# Designing a nanobody against the carrier domain of tyrocidine synthase 3

A glutamate sits near the end of a helix in our target, the carrier domain of tyrocidine synthase 3 from Brevibacillus parabrevis. Around it lie small alanines, a loop bearing another glutamate and, farther off, a lysine and a phenylalanine.

Target sequence: APRNEWEAKLAAIWESVLGVEPIGVHDHFFELGGHSLKAMHVISLLQRSFQVDVPLKVLFESPTIAGLAPLVAAAR

Starting nanobody: DVQLVESGGGLVQAGGSLGLSCAASGTISDVLTAGWYRQAPGKQREMVATSRRRYPPLYADSAKGRFTISRDNAKNTVYLQMNSLKPEDTAVYYCNYIIKGSGGTVNEYWGQGTQVTVSS

Predicted complex (target, then binder):
Amino acid sequence: APRNEWEAKLAAIWESVLGVEPIGVHDHFFELGGHSLKAMHVISLLQRSFQVDVPLKVLFESPTIAGLAPLVAAAR
Amino acid sequence: DVQLVESGGGLVQAGGSLGLSCAASGTISDVLTAGWYRQAPGKQREMVATSRRRYPPLYADSAKGRFTISRDNAKNTVYLQMNSLKPEDTAVYYCNYIIKGSGGTVNEYWGQGTQVTVSS
């Protein structure tokens, strides 16, 4: 389960994009049905709606909420 | 669009209780999360409690055991019951909604804030 602010926000974004609930913080984006187009959608939502600019490759390199959350928090 | 209105803040003595509420109005389709944040003078805003679909509520360590978040989905209102208040709980409290709109949008909305002051 999400343990902090950004894990909770990322879970909400991933649930919306992937159509899957619940999502664990160690669940792998691409094993949950994610692919490049959905990954781009996640990055777009972070940029447009949350004012966080994170490169797409970061999601491929850190494909769990637990791994991604500190990177997103630092990019604020 | 969506508008959030907080209420319930005020001055209370240490050990006391306050209940906060936040009503959301406007175009509200699919509420993904609703929650409470706070910002004390000179500090960054921090999450206090978050109500999520299909999960137990999430609480900051400082709030566990003392604060309870609840929602009334029919009224699009989120509540924070704060018990055993301490001077360090003094802050402006903001409600926060994350709402999925049509066309795949996901938007974050913030209230104006309500002051909570806990005197010793």
């Amino acid at each position: 389960a999400p343990r902090n602010e950004w894990e909770a926000k990322l879970a909400a974004i991933w649930e919306s994009v992937l159509g899957v609930e619940p999502i664990g913080v160690h669940d792998h984006f691409f094993e949950l049905g994610g692919h490049s187009l959905k990954a781009m959608h996640v990055i777009s939502l972070l940029q447009r709606s949350f004012q966080v600019d994170v490169p797409l490759k970061v999601l491929f390199e850190s494909p769990t909420i637990a791994g991604l959350a500190p990177l997103v928090a630092a990019a604020r | 669009d969506v508008q959030l209105v907080e209420s319930g803040g005020g001055l209370v003595q240490a050990g006391g209780s306050l209940g906060l509420s936040c009503a959301a109005s406007g175009t509200i389709s699919d509420v993904l999360t609703a929650g409470w944040y706070r910002q004390a003078p000179g500090k960054q805003r921090e999450m206090v409690a978050t109500s999520r679909r299909r999960y137990p509520p999430l609480y900051a360590d400082s709030a566990k055991g003392r604060f309870t978040i609840s929602r009334d989905n029919a009224k699009n209102t989120v509540y924070l019951q704060m018990n055993s208040l301490k001077p360090e709980d003094t802050a402006v409290y903001y409600c926060n909604y994350i709402i999925k709109g049509s066309g795949g949008t996901v938007n974050e909305y913030w209230g104006q804030g309500t002051q909570v002051t806990v005197s010793s």

Every structure and binding outcome here comes from computation, with no experiment behind it. Residues are numbered sequentially along each chain, not by an antibody scheme.

That first glutamate, target Glu15, initially meets the binder's CDR2 loop, while CDR1 rests on target Ala12 and CDR3 reaches target Lys9 and Phe50. Each candidate is made from the template, the best design so far, and its mutations carry forward only if it outperforms that template.

1. What does Y55R in CDR2 do? Predicted binding is weaker. The original tyrosine lies against target Pro2, Glu15 and Pro22 and hydrogen-bonds to Glu15 and the Ile23 backbone. With arginine, the candidate cannot be placed reliably, so its contacts are unknown.

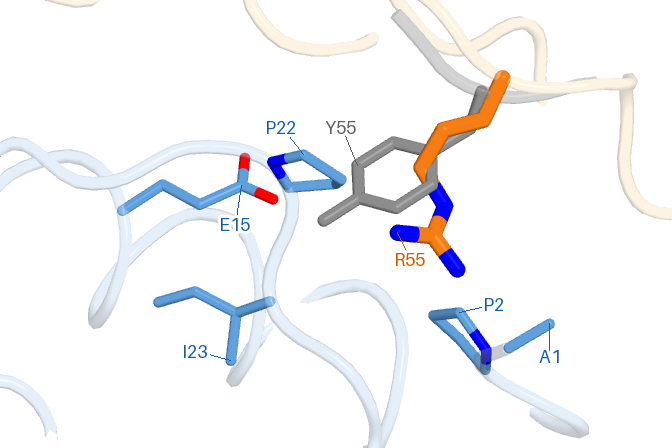
Y55R, with the old side chain in gray, the new in orange, and target residues including Pro2, Glu15 and Ile23 in blue. Dashes in these pictures mark polar contacts in a single prediction; the text counts only contacts that most of the models share.

2. How does R52I, also in CDR2, fare? Predicted binding is essentially unchanged, and the template stays. Isoleucine keeps the contact with target Pro2 and adds Ala8, but CDR3 loses contacts with target His41 and Phe50, which may offset the gain.

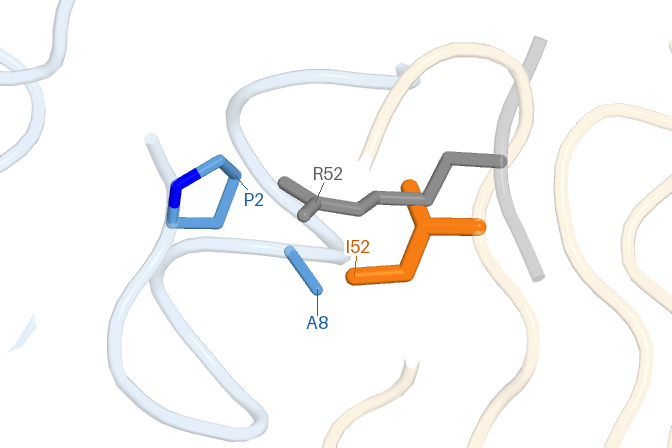
R52I beside target Pro2 and Ala8.

3. What follows from V106G in CDR3? The modelled interface deteriorates. Valine nestles against target Leu45 and Phe50, and its backbone hydrogen-bonds to Ser49. Glycine yields no dependable pose, plausibly because it removes nonpolar surface and loosens the loop.

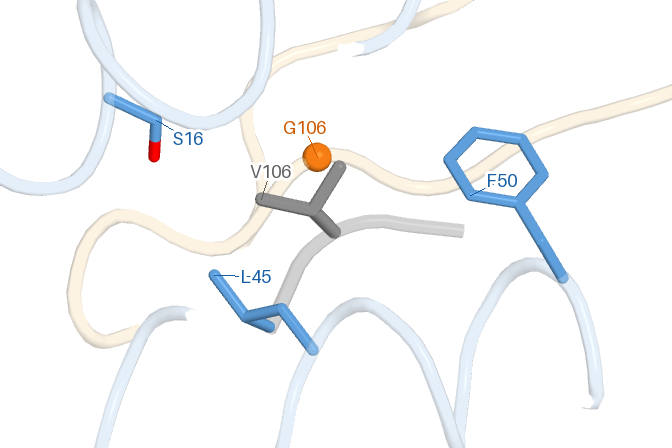
V106G with target Ser16, Leu45 and Phe50.

4. What about T105S, next door? Predicted binding stays about level, so the mutation is not kept. Both side chains only graze target Leu45. Binder Gly104 loses its backbone hydrogen bond to target His41, apparently at little cost.

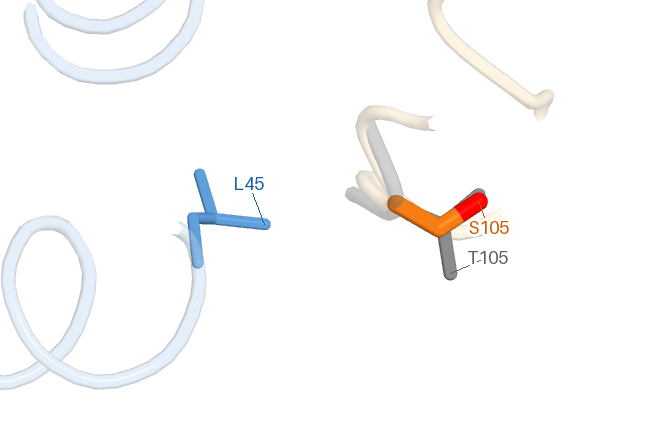
T105S near target Leu45.

5. How do G104S and E108L act together in CDR3? The modelled interaction gets weaker, with no trustworthy pose. In the template, Gly104 bonds to target His41, while Glu108 touches target Phe50 and forms a salt bridge with Lys9. Leucine cannot pair with that charge, though either mutation could be responsible.

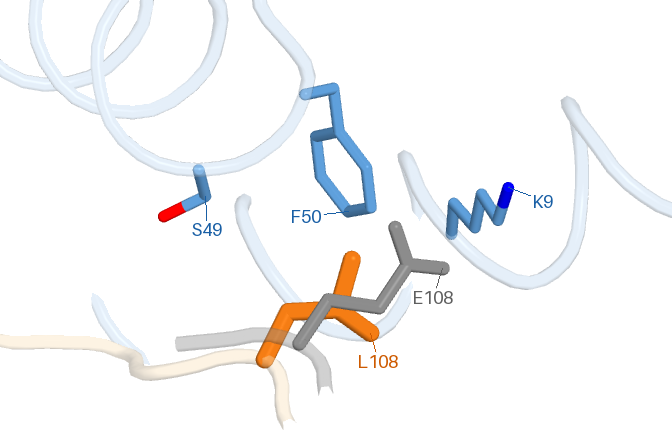
E108L with target Lys9, Ser49 and Phe50.

6. What is the effect of K100T in CDR3? Predicted binding is reduced. Lysine leans on target Ser16, which the shorter threonine may not reach, but the candidate's placement is too uncertain to tell.

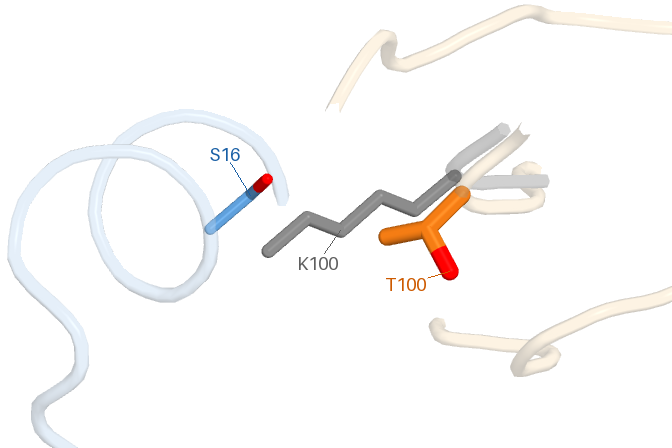
K100T beside target Ser16.

7. What if CDR2 takes R53N, Y55W and L58Q? The modelled interface deteriorates, and no clear pose emerges. The mutations remove the charge paired with target Glu21, the tyrosine hydroxyl near Glu15 and the leucine covering target Pro2, Arg3 and Asn4. Their effects cannot be separated.

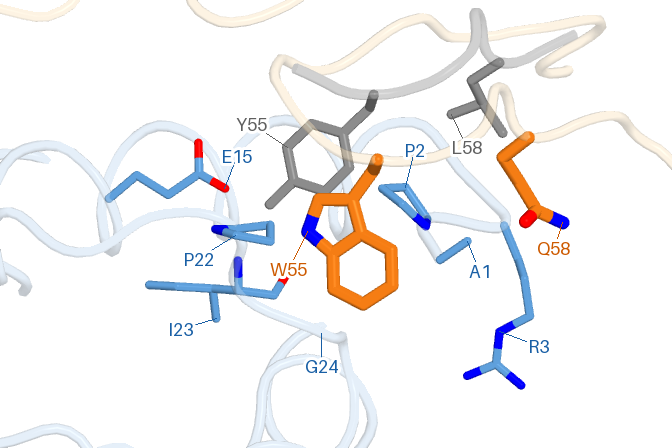
Y55W and L58Q among target residues including Pro2, Arg3, Glu15 and Pro22.

8. How do L32Y and T33L in CDR1 compare with the template? Predicted binding is stronger, and both carry forward. Tyr32 keeps the contact with target Ala12 and adds Ser16. Leu33 settles against target Ala8 and Lys9, where threonine only brushed Ala12. Fuller coverage of this helix may explain the gain, although CDR2 and CDR3 contacts also shift.

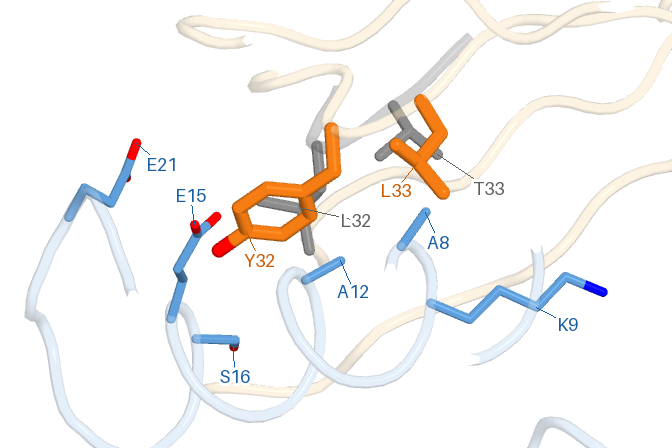
L32Y and T33L with target residues including Ala8, Lys9, Ala12 and Ser16.

9. What does Y55R do on this template? The modelled interaction gets much weaker. Tyrosine here touches target Ala1, Pro2 and Pro22 and still bonds to Glu15 and Ile23. The arginine candidate has no reliable pose, suggesting that a charge complementary to Glu15 is insufficient by itself.

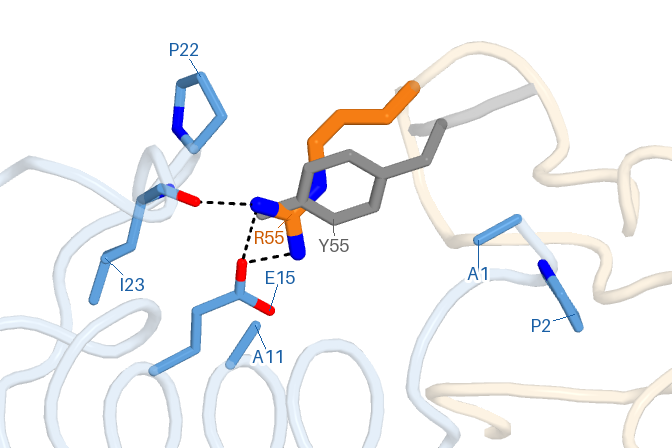
Y55R with target residues including Pro2, Glu15, Pro22 and Ile23.

10. And K100L in CDR3? Predicted binding is sharply reduced, and the binder's position becomes uncertain. Lys100 has no lasting target contact in this template, so the contacts do not explain the drop.

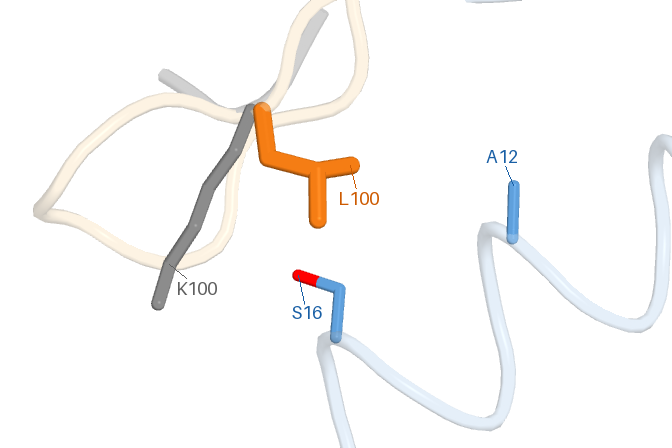
K100L near target Ala12 and Ser16.

11. What comes of Y32N, R52A and Y55V? Predicted binding is weaker. Asn32 hydrogen-bonds to target Ser16 and the Ala12 backbone, but Ala52 lets go of target Pro2. Val55 merely skims target Pro22 and loses the bonds to Glu15 and Ile23. The CDR2 losses probably outweigh the new bonds.

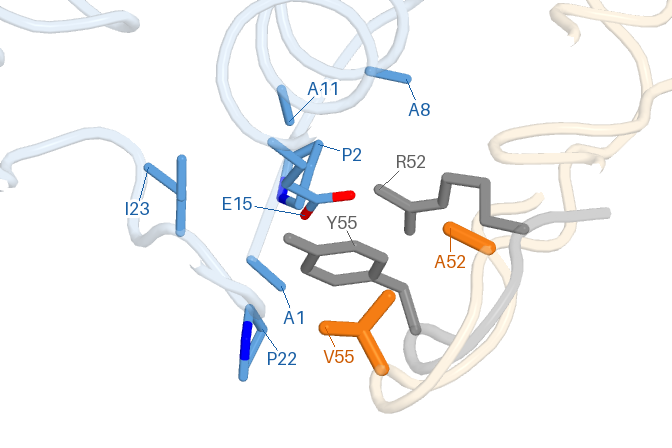
Y55V and R52A with target residues including Pro2, Glu15, Pro22 and Ile23.

12. How does a candidate with Y32F, Y55S and I98L fare? Its modelled interface deteriorates. Binder Phe32 and Leu98 keep their predecessors' partners, whereas Ser55 gives up most of tyrosine's packing and its bonds to target Glu15 and Ile23. That makes the short serine the likeliest cause, though it is not tested alone.

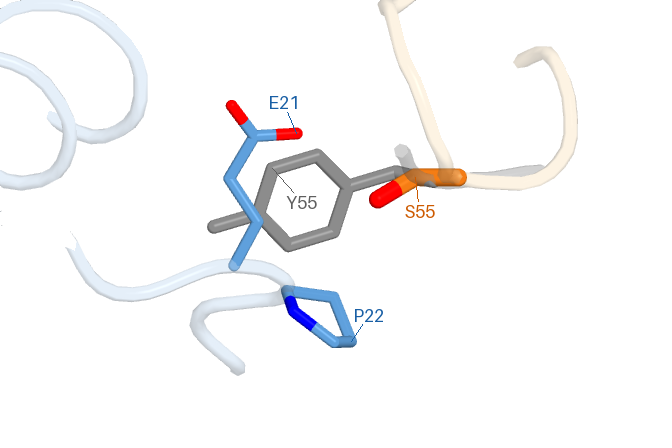
Y55S near target Glu21 and Pro22, with the old binder overlaid on the new pose.

13. What happens with R52I, Y55R and P56S in CDR2? The modelled interface improves, making this the template. Arg55 forms a salt bridge with target Glu15 while retaining the Pro2 contact and Ile23 backbone bond. Ile52 covers target Pro2 and Ala8, and binder position 56 has no steady contact before or after. Since Y55R alone fares poorly, its companions may accommodate it by removing a nearby positive charge or relaxing the loop.

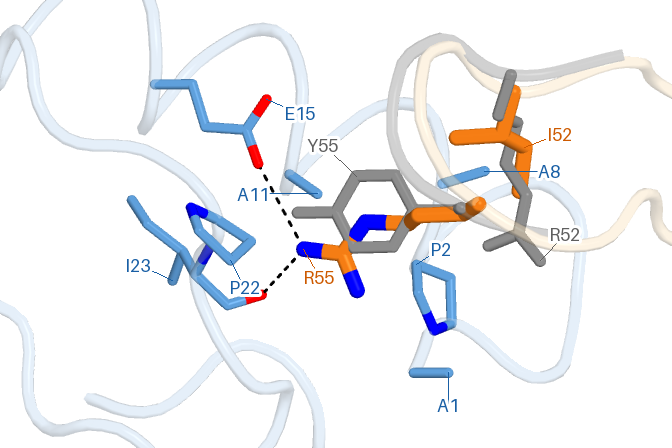
Y55R and R52I with target residues including Pro2, Ala8, Glu15 and Ile23.

14. Where does R54G in the same loop lead? To weaker predicted binding. Glycine loses the salt bridge to target Glu21 and may make CDR2 more flexible. New contacts from binder Tyr32 and Lys100 to target Glu15 apparently do not compensate.

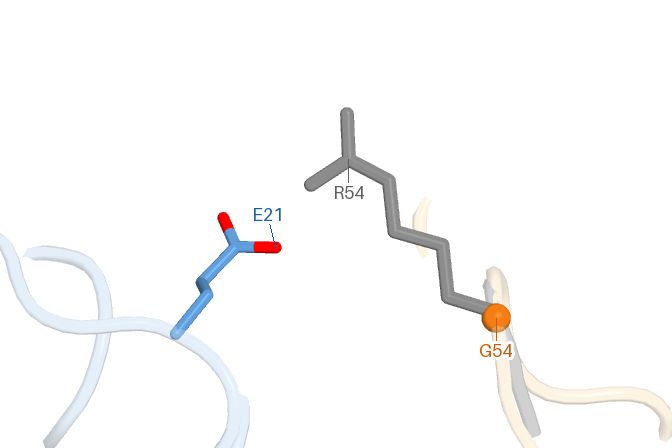
R54G beside target Glu21.

15. What do R55Q and I98F bring? Predicted binding is far weaker. Gln55 touches only target Ala1, giving up the Glu15 salt bridge and Ile23 bond. Phe98 meets target Lys9 and Phe50, but binder Val106 and Glu108 lose their hold on that ring. Lost charge pairing and crowding could both contribute.

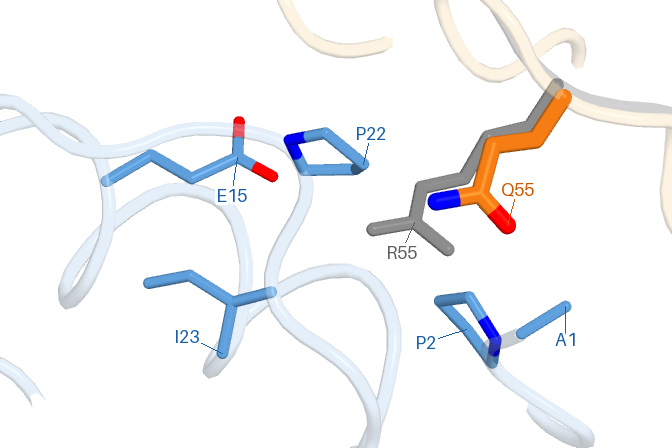
R55Q with target Ala1, Pro2, Glu15, Pro22 and Ile23.

16. How about Y32L, L33Y and R55Y? The modelled interaction gets weaker. Tyr55 recovers its earlier contacts in place of the salt bridge, and Tyr33 still lies on target Ala8 and Lys9. Leu32 hardly reaches target Ala12 and Ser16, so thinner helix coverage may share the blame with the lost charge.

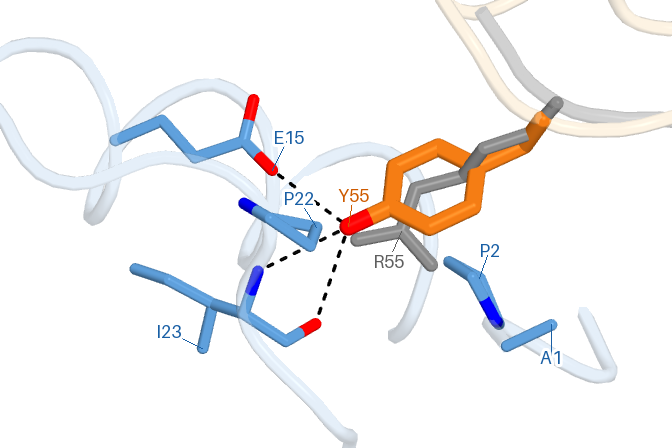
R55Y with target Ala1, Pro2, Glu15, Pro22 and Ile23.

17. What does K100L do on the current template? Predicted binding is improved, and the mutation stays. Lysine only grazes target Ser16 and leucine only grazes Ala12, but binder Tyr32 now touches target Ala11 and hydrogen-bonds to Glu15. The benefit seems indirect and dependent on the remodelled CDR2, the only sequence difference from candidate 10.

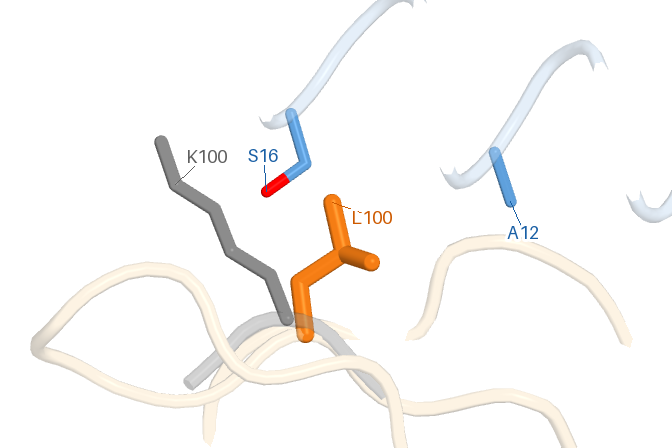
K100L beside target Ala12 and Ser16.

18. What results from I98V in CDR3? The modelled interaction gets stronger, and valine joins the template. Like isoleucine, it touches target Phe50. Elsewhere, binder Arg53 gains a salt bridge to target Glu15, while binder Leu33 and Leu100 settle onto target Lys9 and Ala12, respectively. A smaller side chain may let the surfaces sit closer.

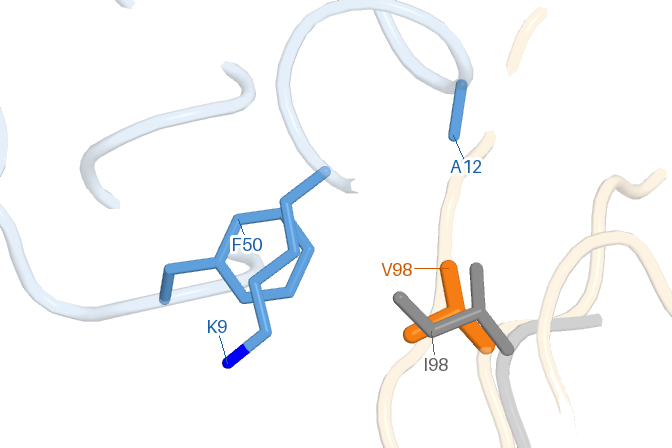
I98V with target Lys9, Ala12 and Phe50.

19. What does Y32L in CDR1 do alone? The modelled interface deteriorates greatly. Leucine keeps target Ala12 but loses Ala11 and Glu15, including the hydrogen bond. Binder Arg53, Leu100 and Gly104 also lose contacts along that helix, suggesting that tyrosine supports its neighbours.

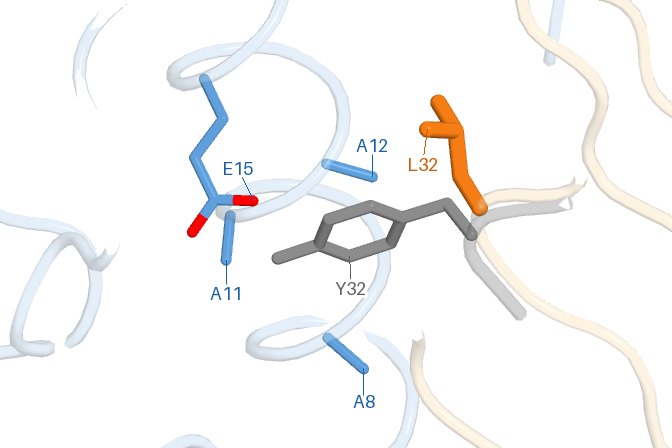
Y32L with target Ala8, Ala11, Ala12 and Glu15.

The best design overall is candidate 18, with far stronger predicted binding than the start. It carries L32Y, T33L, R52I, Y55R, P56S, I98V and K100L.

Final sequence: DVQLVESGGGLVQAGGSLGLSCAASGTISDVYLAGWYRQAPGKQREMVATSIRRRSPLYADSAKGRFTISRDNAKNTVYLQMNSLKPEDTAVYYCNYVILGSGGTVNEYWGQGTQVTVSS

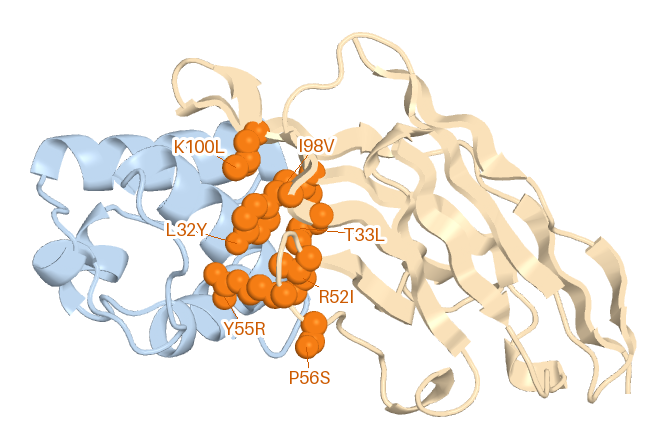
The whole final complex, with the target pale blue, the binder pale orange and side chains that differ from the start as orange spheres.

The predictions favor a binder that meets target Glu15 and Glu21 with positive charge, supplied here by Arg53, Arg54 and Arg55. Along the target helix from Ala8 to Glu15, they favor a tyrosine at binder position 32, which both packs and hydrogen-bonds, accompanied by nonpolar Leu33 and Leu100. Binder Ile52 and Leu58 cover the target's N-terminal loop. Around target Phe50, compact nonpolar side chains at binder positions 98 and 106 suit the models, with binder Glu108 pairing with target Lys9.

The predictions argue against glycine at binder positions 54 or 106 and leucine at 32. With less certainty, because the mutations come in groups, they also discourage short side chains or glutamine at 55 and loss of the acid at 108. Context matters too: Arg55 is favored only alongside Ile52 and Ser56, and Leu100 only once that CDR2 is in place.